Reading a minibinder's interface with a WXG100 protein

The target is a WXG100 family type VII secretion target from Rhodococcus kyotonensis: MSDGFSVDSSVVWEAAARTRVVAQDADDALASQESVLRDCHAGWSVRSRREFENFLDHSTARRTGLNAALTRLDDGLRHAAYSYEQTDASAAAVVESSKPGDGPLLSW

The starting design is a 79-residue minibinder: MDAEDEIIDAFFRFVVSIPDEFARLRKEHEVSPETEEKFREYLEEIIEAALESASAVVDDPDDLEELKERLRKIVREIR

The site is a long, mostly helical surface. It offers hydrophobic residues such as Leu30, Trp44, Phe52, Phe55 and Leu66 among polar ones such as Arg18, Asp25, Gln33 and Arg62. All structures and outcomes here are computed, not measured, and real binding may differ. The starting design has no reliable predicted placement on the target. Substitutions always refer to the binder.

Q: Is p.Phe14Tyr/p.Tyr42Phe/p.Ser53Gln likely to gain or lose affinity relative to the start?

A: Likely to gain, and all three are kept. The binder now has a defined position. Tyr14, on its first helix, lies against the target's Leu30, Arg62, Arg63 and Leu66, a mixed patch that plausibly suits a ring with a polar tip. On the second helix, Phe42 meets target Gln33, and Gln53 grazes Val22 and Asp25. Credit cannot be divided among them.

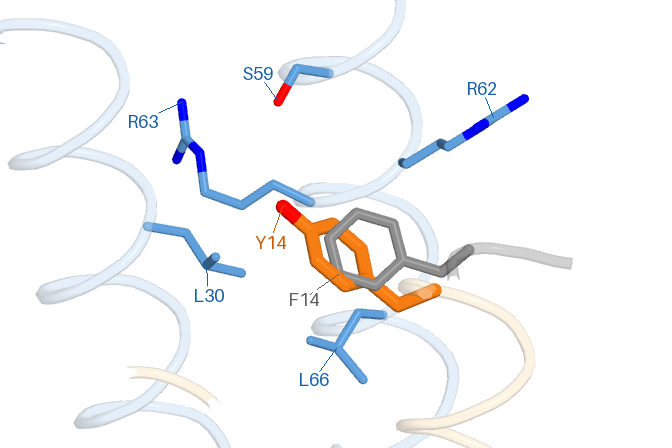
Position 14 of the binder in p.Phe14Tyr, with the old side chain gray, the new one orange, and target Leu30, Arg62, Arg63 and Leu66 blue. In every panel, a dashed line is a polar contact in that particular model; a bond that most other predictions lack is treated as absent in the text.

Q: Is predicted binding enhanced by p.Glu21His/p.Phe42Leu/p.Val57Thr?

A: No, it is greatly diminished, and the model cannot settle on a placement. Binder Glu21 has a salt bridge to target Arg62, which histidine is unlikely to replace. Leucine also offers Gln33 less surface than Phe42 does. Either could matter, while Val57 only skims the target's Arg18.

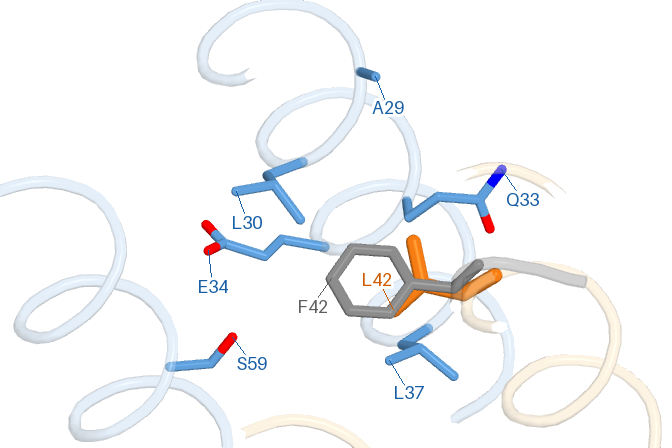
The p.Phe42Leu substitution near target Leu30, Gln33, Glu34 and Leu37.

Q: Does p.Ser17Ile/p.Leu25Gly/p.Phe39Leu give better predicted affinity than the best design so far?

A: No, far poorer, with no dependable placement. Binder Leu25 rests on target Trp44, Glu51 and Phe55, and glycine both removes that side chain and tends to destabilize helices. That makes it a suspect, though Phe39, against target Leu37 and Phe55, and Ser17, at the edge of Arg62, change too.

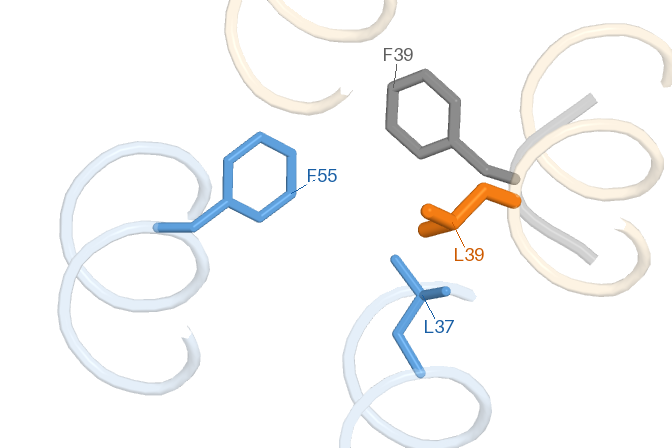
The p.Phe39Leu substitution beside target Leu37 and Phe55.

Q: Does p.Phe22Leu/p.Phe42Ile/p.Gln53Ile reduce predicted affinity?

A: Yes, it seems to fall sharply, and the binder's position becomes uncertain. Its Phe22 and Gln53 touch the target only lightly, whereas Phe42 sits against Gln33. Both mutants that trade this ring for an aliphatic side chain lose their placement, suggesting that it matters, though neither isolates it.

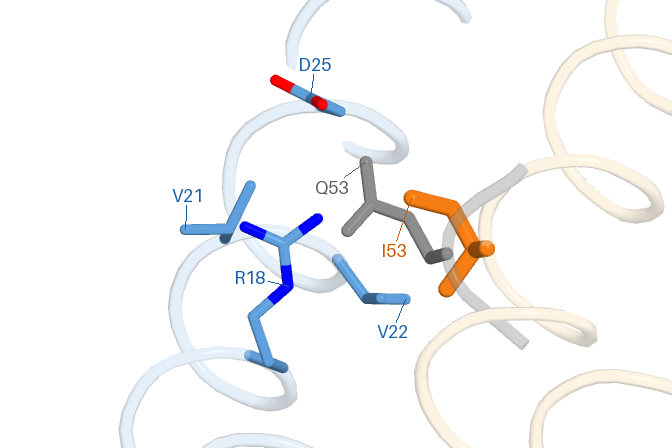
The p.Gln53Ile substitution near target Val22 and Asp25.

Q: Is p.Phe11Arg/p.Glu30Gln/p.Phe39Met likely to gain or lose affinity?

A: Likely to lose, and the binder docks differently. Its Phe11 occupies a hydrophobic patch formed by target Val22, Ala26, Leu66 and Leu70, probably a poor home for a charge. Arg11 instead lies by Phe52 and Phe55. Met39 leaves Leu37 and Phe55 to graze Val22 and Leu66, while the binder's loop residue Gln30 hydrogen-bonds to target Arg18.

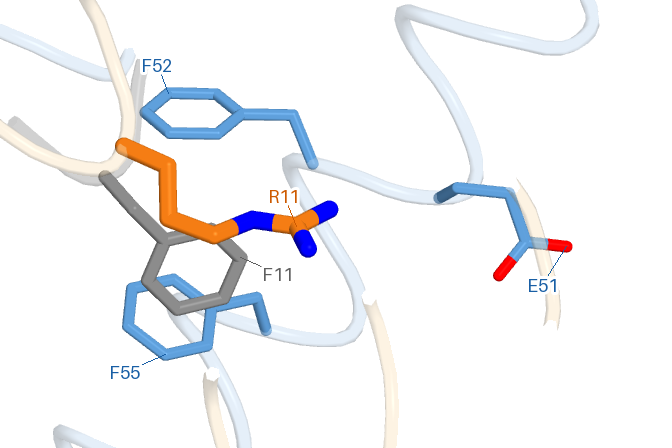
The p.Phe11Arg substitution with target Glu51, Phe52 and Phe55.

Q: Is modelled binding enhanced by p.Ala3Val/p.Phe39Leu/p.Ala56Arg?

A: Yes, enhanced, and these substitutions are carried forward. Where Ala56 only brushes target Arg18, Arg56 reaches along Val22 to form a salt bridge with Asp25. Val3 keeps alanine's contact with target Leu77, and Leu39 shifts from Leu37 and Phe55 to Phe52 and Phe55. The new charge pair may help, although the one between binder Glu21 and target Arg62 drops out of this model. Leucine at 39 is evidently acceptable in this company.

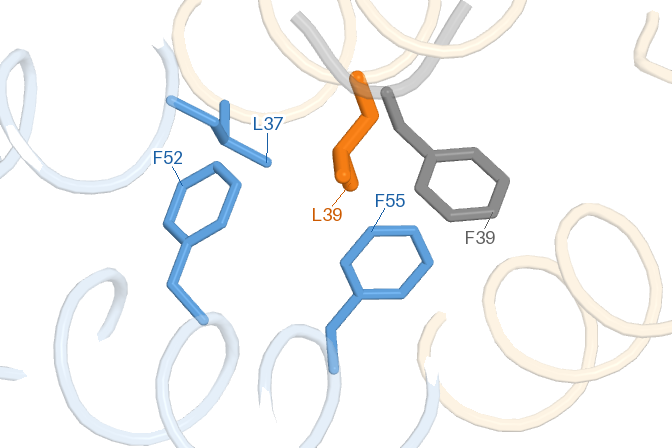
The p.Phe39Leu substitution among target Leu37, Phe52 and Phe55.

Q: Does p.Tyr14Phe/p.Ser32Asn/p.Glu45Asp improve on the predicted affinity of the best design so far?

A: No, it is poorer. Phe14 keeps all of tyrosine's target neighbors but lacks the hydroxyl, which may be useful beside arginines. The shorter Asp45 has less contact with target Gln33, and Asn32, in the binder's loop, just reaches Ser48. These small changes do not clearly explain the loss.

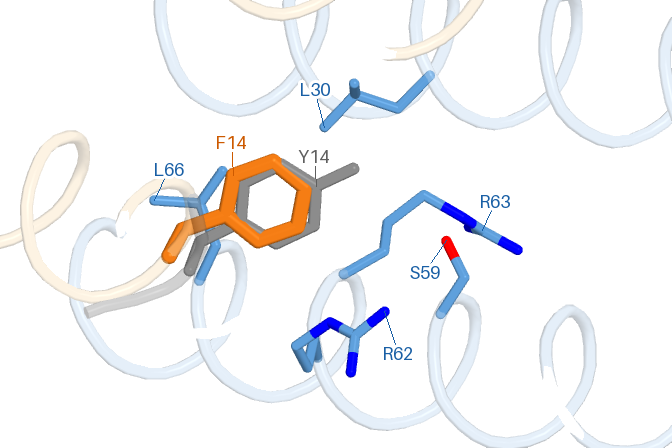
The p.Tyr14Phe substitution beside target Leu30, Arg62, Arg63 and Leu66.

Q: Does p.Ile7Tyr/p.Tyr14Trp/p.Lys38Val reduce expected affinity?

A: Yes, it seems to decrease, and the binder is repositioned. Residue 7 moves from target Leu70 and Leu73 to Trp44 and Phe52, and residue 38 from Cys40 to Leu70. Trp14 leaves tyrosine's patch for Gln33, Leu37, Phe55 and Ser59. Perhaps the larger rings do not fit the original arrangement.

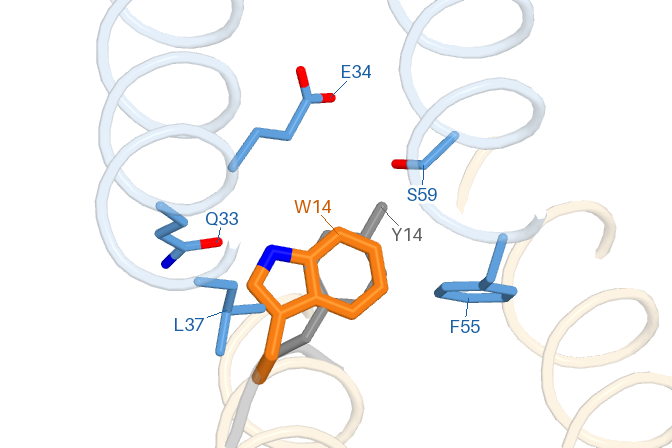
The p.Tyr14Trp substitution with target Gln33, Leu37, Phe55 and Ser59.

Q: Is p.Phe11Leu/p.Lys38Ile/p.Glu45Leu likely to gain or lose affinity?

A: Likely to lose a great deal. Of the hydrophobic patch under binder Phe11, Leu11 retains only Leu66. Ile38 trades target Cys40 for Trp44 and Phe52, and Leu45 stays on Gln33. Taken with the arginine mutant, this suggests that position 11 needs bulk as well as hydrophobicity.

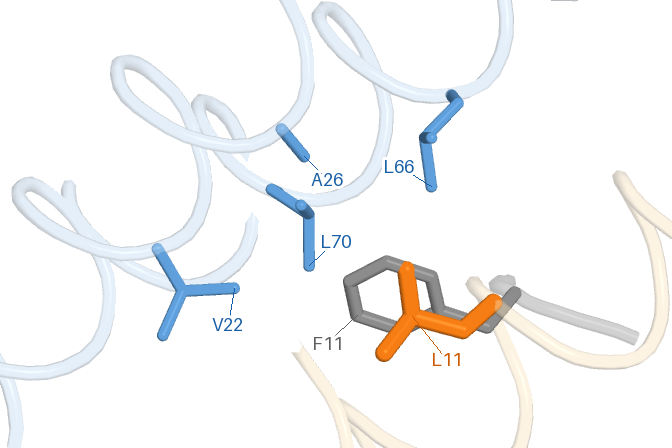
The p.Phe11Leu substitution facing target Val22, Ala26, Leu66 and Leu70.

Q: Is computed binding enhanced by p.Ile18Leu/p.Ser32Asp/p.Gln53Met?

A: No, diminished. Met53 adds target Ala29 to glutamine's contacts with Asp25 and Ala26, but puts a nonpolar group beside an acid. Leu18 moves from target Phe55 to Ser59, and Asp32 grazes Ser48. Binder Glu45 and Val57 also lose their contacts with Gln33 and Arg18, respectively. No single cause stands out.

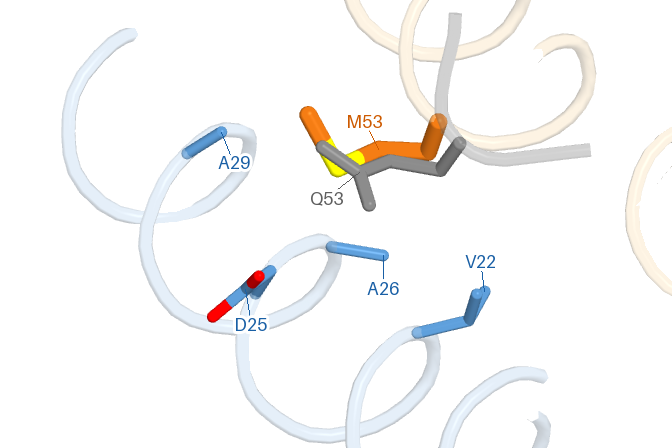
The p.Gln53Met substitution beside target Asp25, Ala26 and Ala29.

Q: Does p.Thr35Leu/p.Ile46Val/p.Ala49Thr give better predicted affinity than the best design so far?

A: Yes, better, and these second-helix substitutions all stay. Leu35 offers target Trp44 and Phe52 a more hydrophobic partner than threonine. Val46 preserves the contacts with Leu30 and Gln33. Where Ala49 hardly reaches the target, Thr49 rests on Leu30 and hydrogen-bonds to Gln33, a sensible use of its methyl and hydroxyl. Binder Arg56 also gains a backbone hydrogen bond with Arg18. The benefit may be shared.

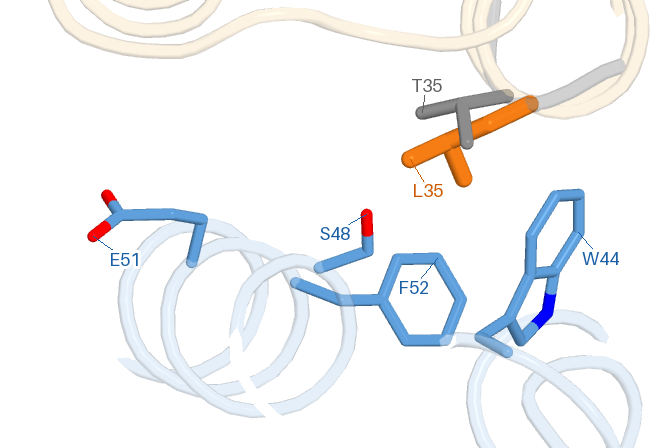
The p.Thr35Leu substitution beside target Trp44 and Phe52.

Q: Does p.Tyr14Phe/p.Leu25Ile/p.Gln53Tyr reduce predicted affinity?

A: Yes, it seems to drop steeply, with a different docking arrangement. Phe14 gives up Tyr14's patch and its backbone hydrogen bond with target Arg62, moving toward Leu37 and Phe55. Binder residues 25 and 53 roughly exchange places: Ile25 lands on Asp25 and Ala26 of the target, and Tyr53 on Glu51 and Phe55, with a hydrogen bond to His58. Every replacement of Tyr14 has fared worse, though always alongside other substitutions.

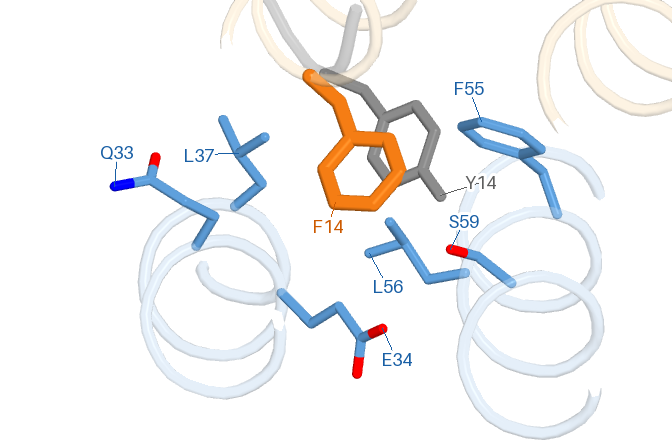
The p.Tyr14Phe substitution with target Gln33, Leu37, Phe55 and Ser59.

Q: Is p.Ile18Leu/p.Glu21Tyr/p.His29Lys likely to gain or lose affinity?

A: Likely neither; affinity probably holds, and the mutant is not adopted. Binder Glu21 pairs with target Arg62 again in the best design so far. Tyr21 forfeits that bridge but spreads over Asn54, Phe55 and His58. Lys29 loses histidine's hydrogen bond to target Glu51, and Leu18 moves from Arg62 to Ser59. New packing may offset the polar losses, so the bridge appears replaceable.

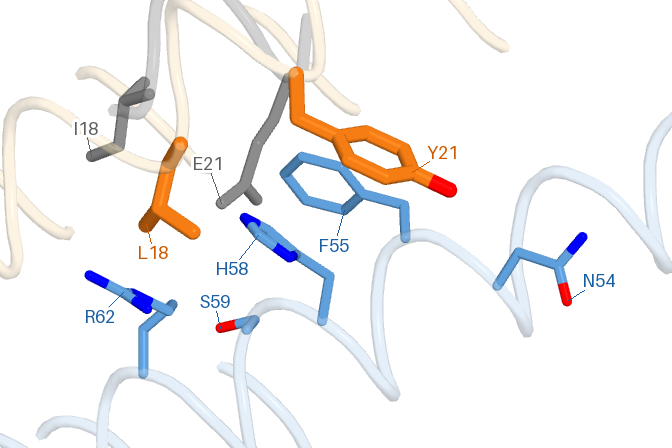
The p.Glu21Tyr and p.Ile18Leu substitutions near target Phe55, His58, Ser59 and Arg62.

Q: Is predicted binding enhanced by p.Ile18Leu/p.Glu45Gly/p.Asp63Glu?

A: No, it is essentially unaltered, and nothing is carried forward. Leu18 again turns to target Ser59, while binder Ser17 gains hydrogen bonds to His58 and Arg62. Residue 45 only skims Gln33 either way, and residue 63, on the third helix, has no stable target contact. Their peripheral locations probably explain the tolerance.

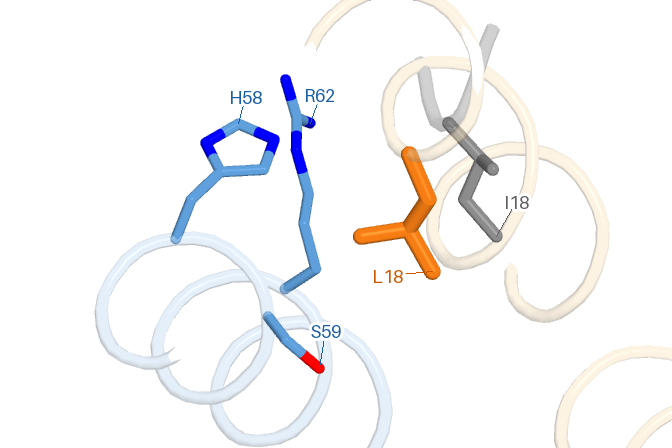
The p.Ile18Leu substitution near target His58, Ser59 and Arg62.

Q: Does p.Glu6Arg/p.Leu39Asp/p.Glu45Leu give better expected affinity than the best design so far?

A: No, much poorer. Binder Leu39 nestles against target Phe52 and Phe55, whereas Asp39 makes no lasting contact. A carboxylate is costly to bury among aromatic rings, making this the likeliest cause. Arg6 keeps glutamate's contact with target Leu73, and residue 45 remains at the fringe of Gln33.

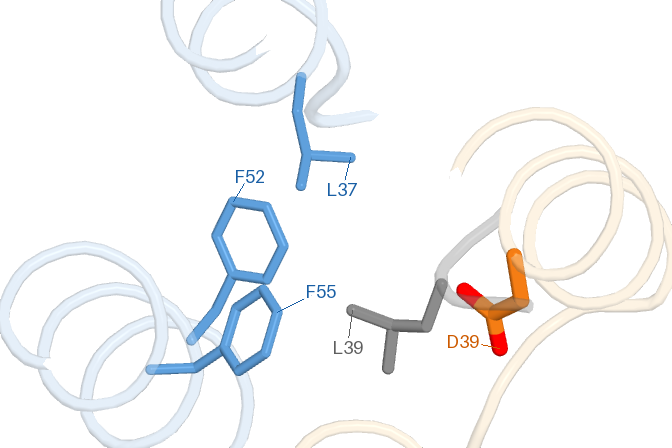
The p.Leu39Asp substitution facing target Phe52 and Phe55.

Q: Does p.Glu6Arg/p.Arg56Ile/p.Val57Thr reduce modelled affinity?

A: Yes, it seems to decrease greatly. Ile56 loses arginine's salt bridge to target Asp25 and the backbone hydrogen bond with Arg18, and scarcely reaches Val22. Thr57 sits more loosely than valine on Arg18 and Val22. This end of the second helix probably loses its grip. Arg6 still touches Leu73, but it appears in two heavy losses and cannot be cleared.

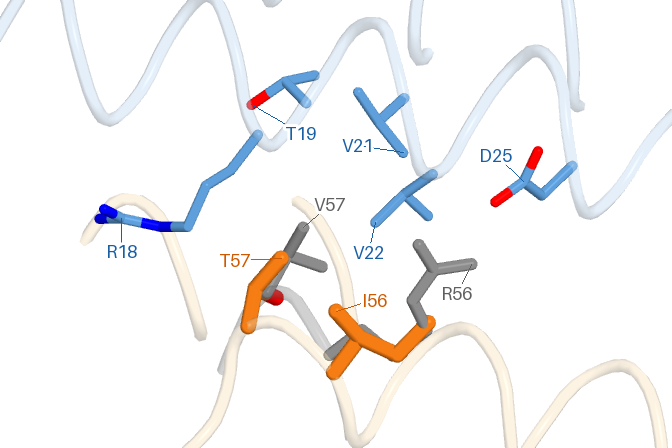
The p.Arg56Ile and p.Val57Thr substitutions near target Arg18, Val22 and Asp25.

Q: Is p.Glu21Lys/p.Leu25Ala/p.Ser32Asp likely to gain or lose affinity?

A: Likely to lose. Lys21 touches target Phe55 and His58, but replaces the partner of Arg62 with a like charge. Ala25 loses leucine's contact with Phe55 and only brushes Glu51, while Asp32 grazes Ser48. Since the Tyr21 mutant manages without the salt bridge, the positive charge or the lost packing may matter more.

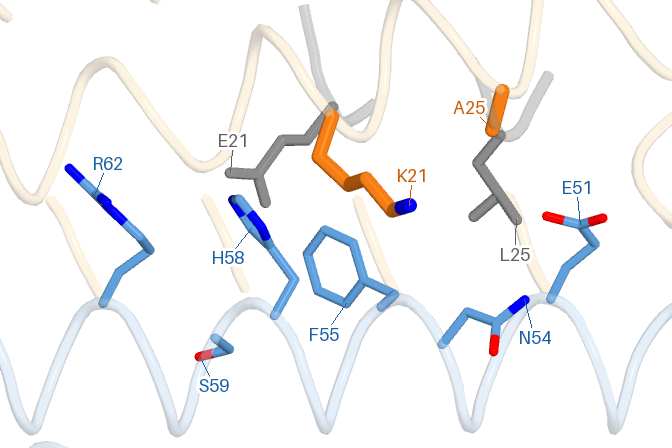
The p.Glu21Lys and p.Leu25Ala substitutions near target Glu51, Phe55, His58 and Arg62.

The best design overall combines p.Phe14Tyr/p.Tyr42Phe/p.Ser53Gln, p.Ala3Val/p.Phe39Leu/p.Ala56Arg and p.Thr35Leu/p.Ile46Val/p.Ala49Thr. It is predicted to bind far better than the start, with a confidently modelled interface.

Its sequence is: MDVEDEIIDAFFRYVVSIPDEFARLRKEHEVSPELEEKLREFLEEVIETALEQASRVVDDPDDLEELKERLRKIVREIR

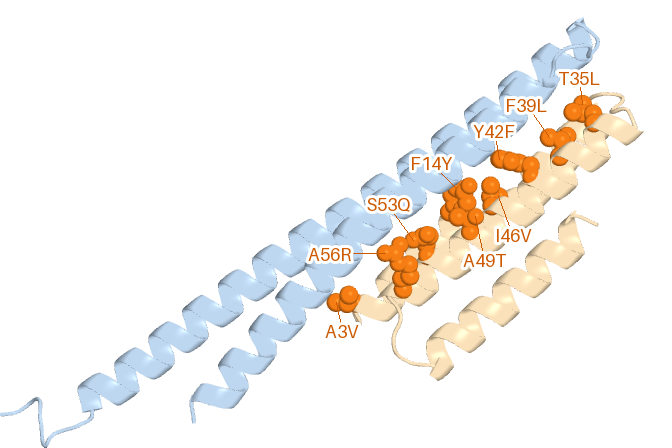
The final complex, with the target pale blue, the binder pale orange, and side chains that differ from the start as orange spheres.

What does this target want? Remembering that no substitution is tested alone, the predictions favor two helices with well-fitted hydrophobic side chains. On the binder's first helix, that means Phe11 against target Leu66 and Leu70, Tyr14 where Leu30 and Leu66 meet Arg62 and Arg63, and Leu25 against Phe55. On the second, Leu35 and Leu39 cover the aromatic cluster of Trp44, Phe52 and Phe55, while Phe42 spans Gln33, Glu34, Leu37 and Phe55.

They also favor matched polar groups: binder Thr49 with target Gln33, Gln53 beside Asp25, and Arg56 paired with Asp25, next to a hydrophobic Val57. Binder positions 18, 45 and 63 seem more forgiving, and 21 accepts glutamate or tyrosine. The predictions argue against charges at 11 or 39, smaller side chains at 11, 25 or 42, replacing Tyr14 or Arg56, and putting a positive charge at 21, near the target's Arg62.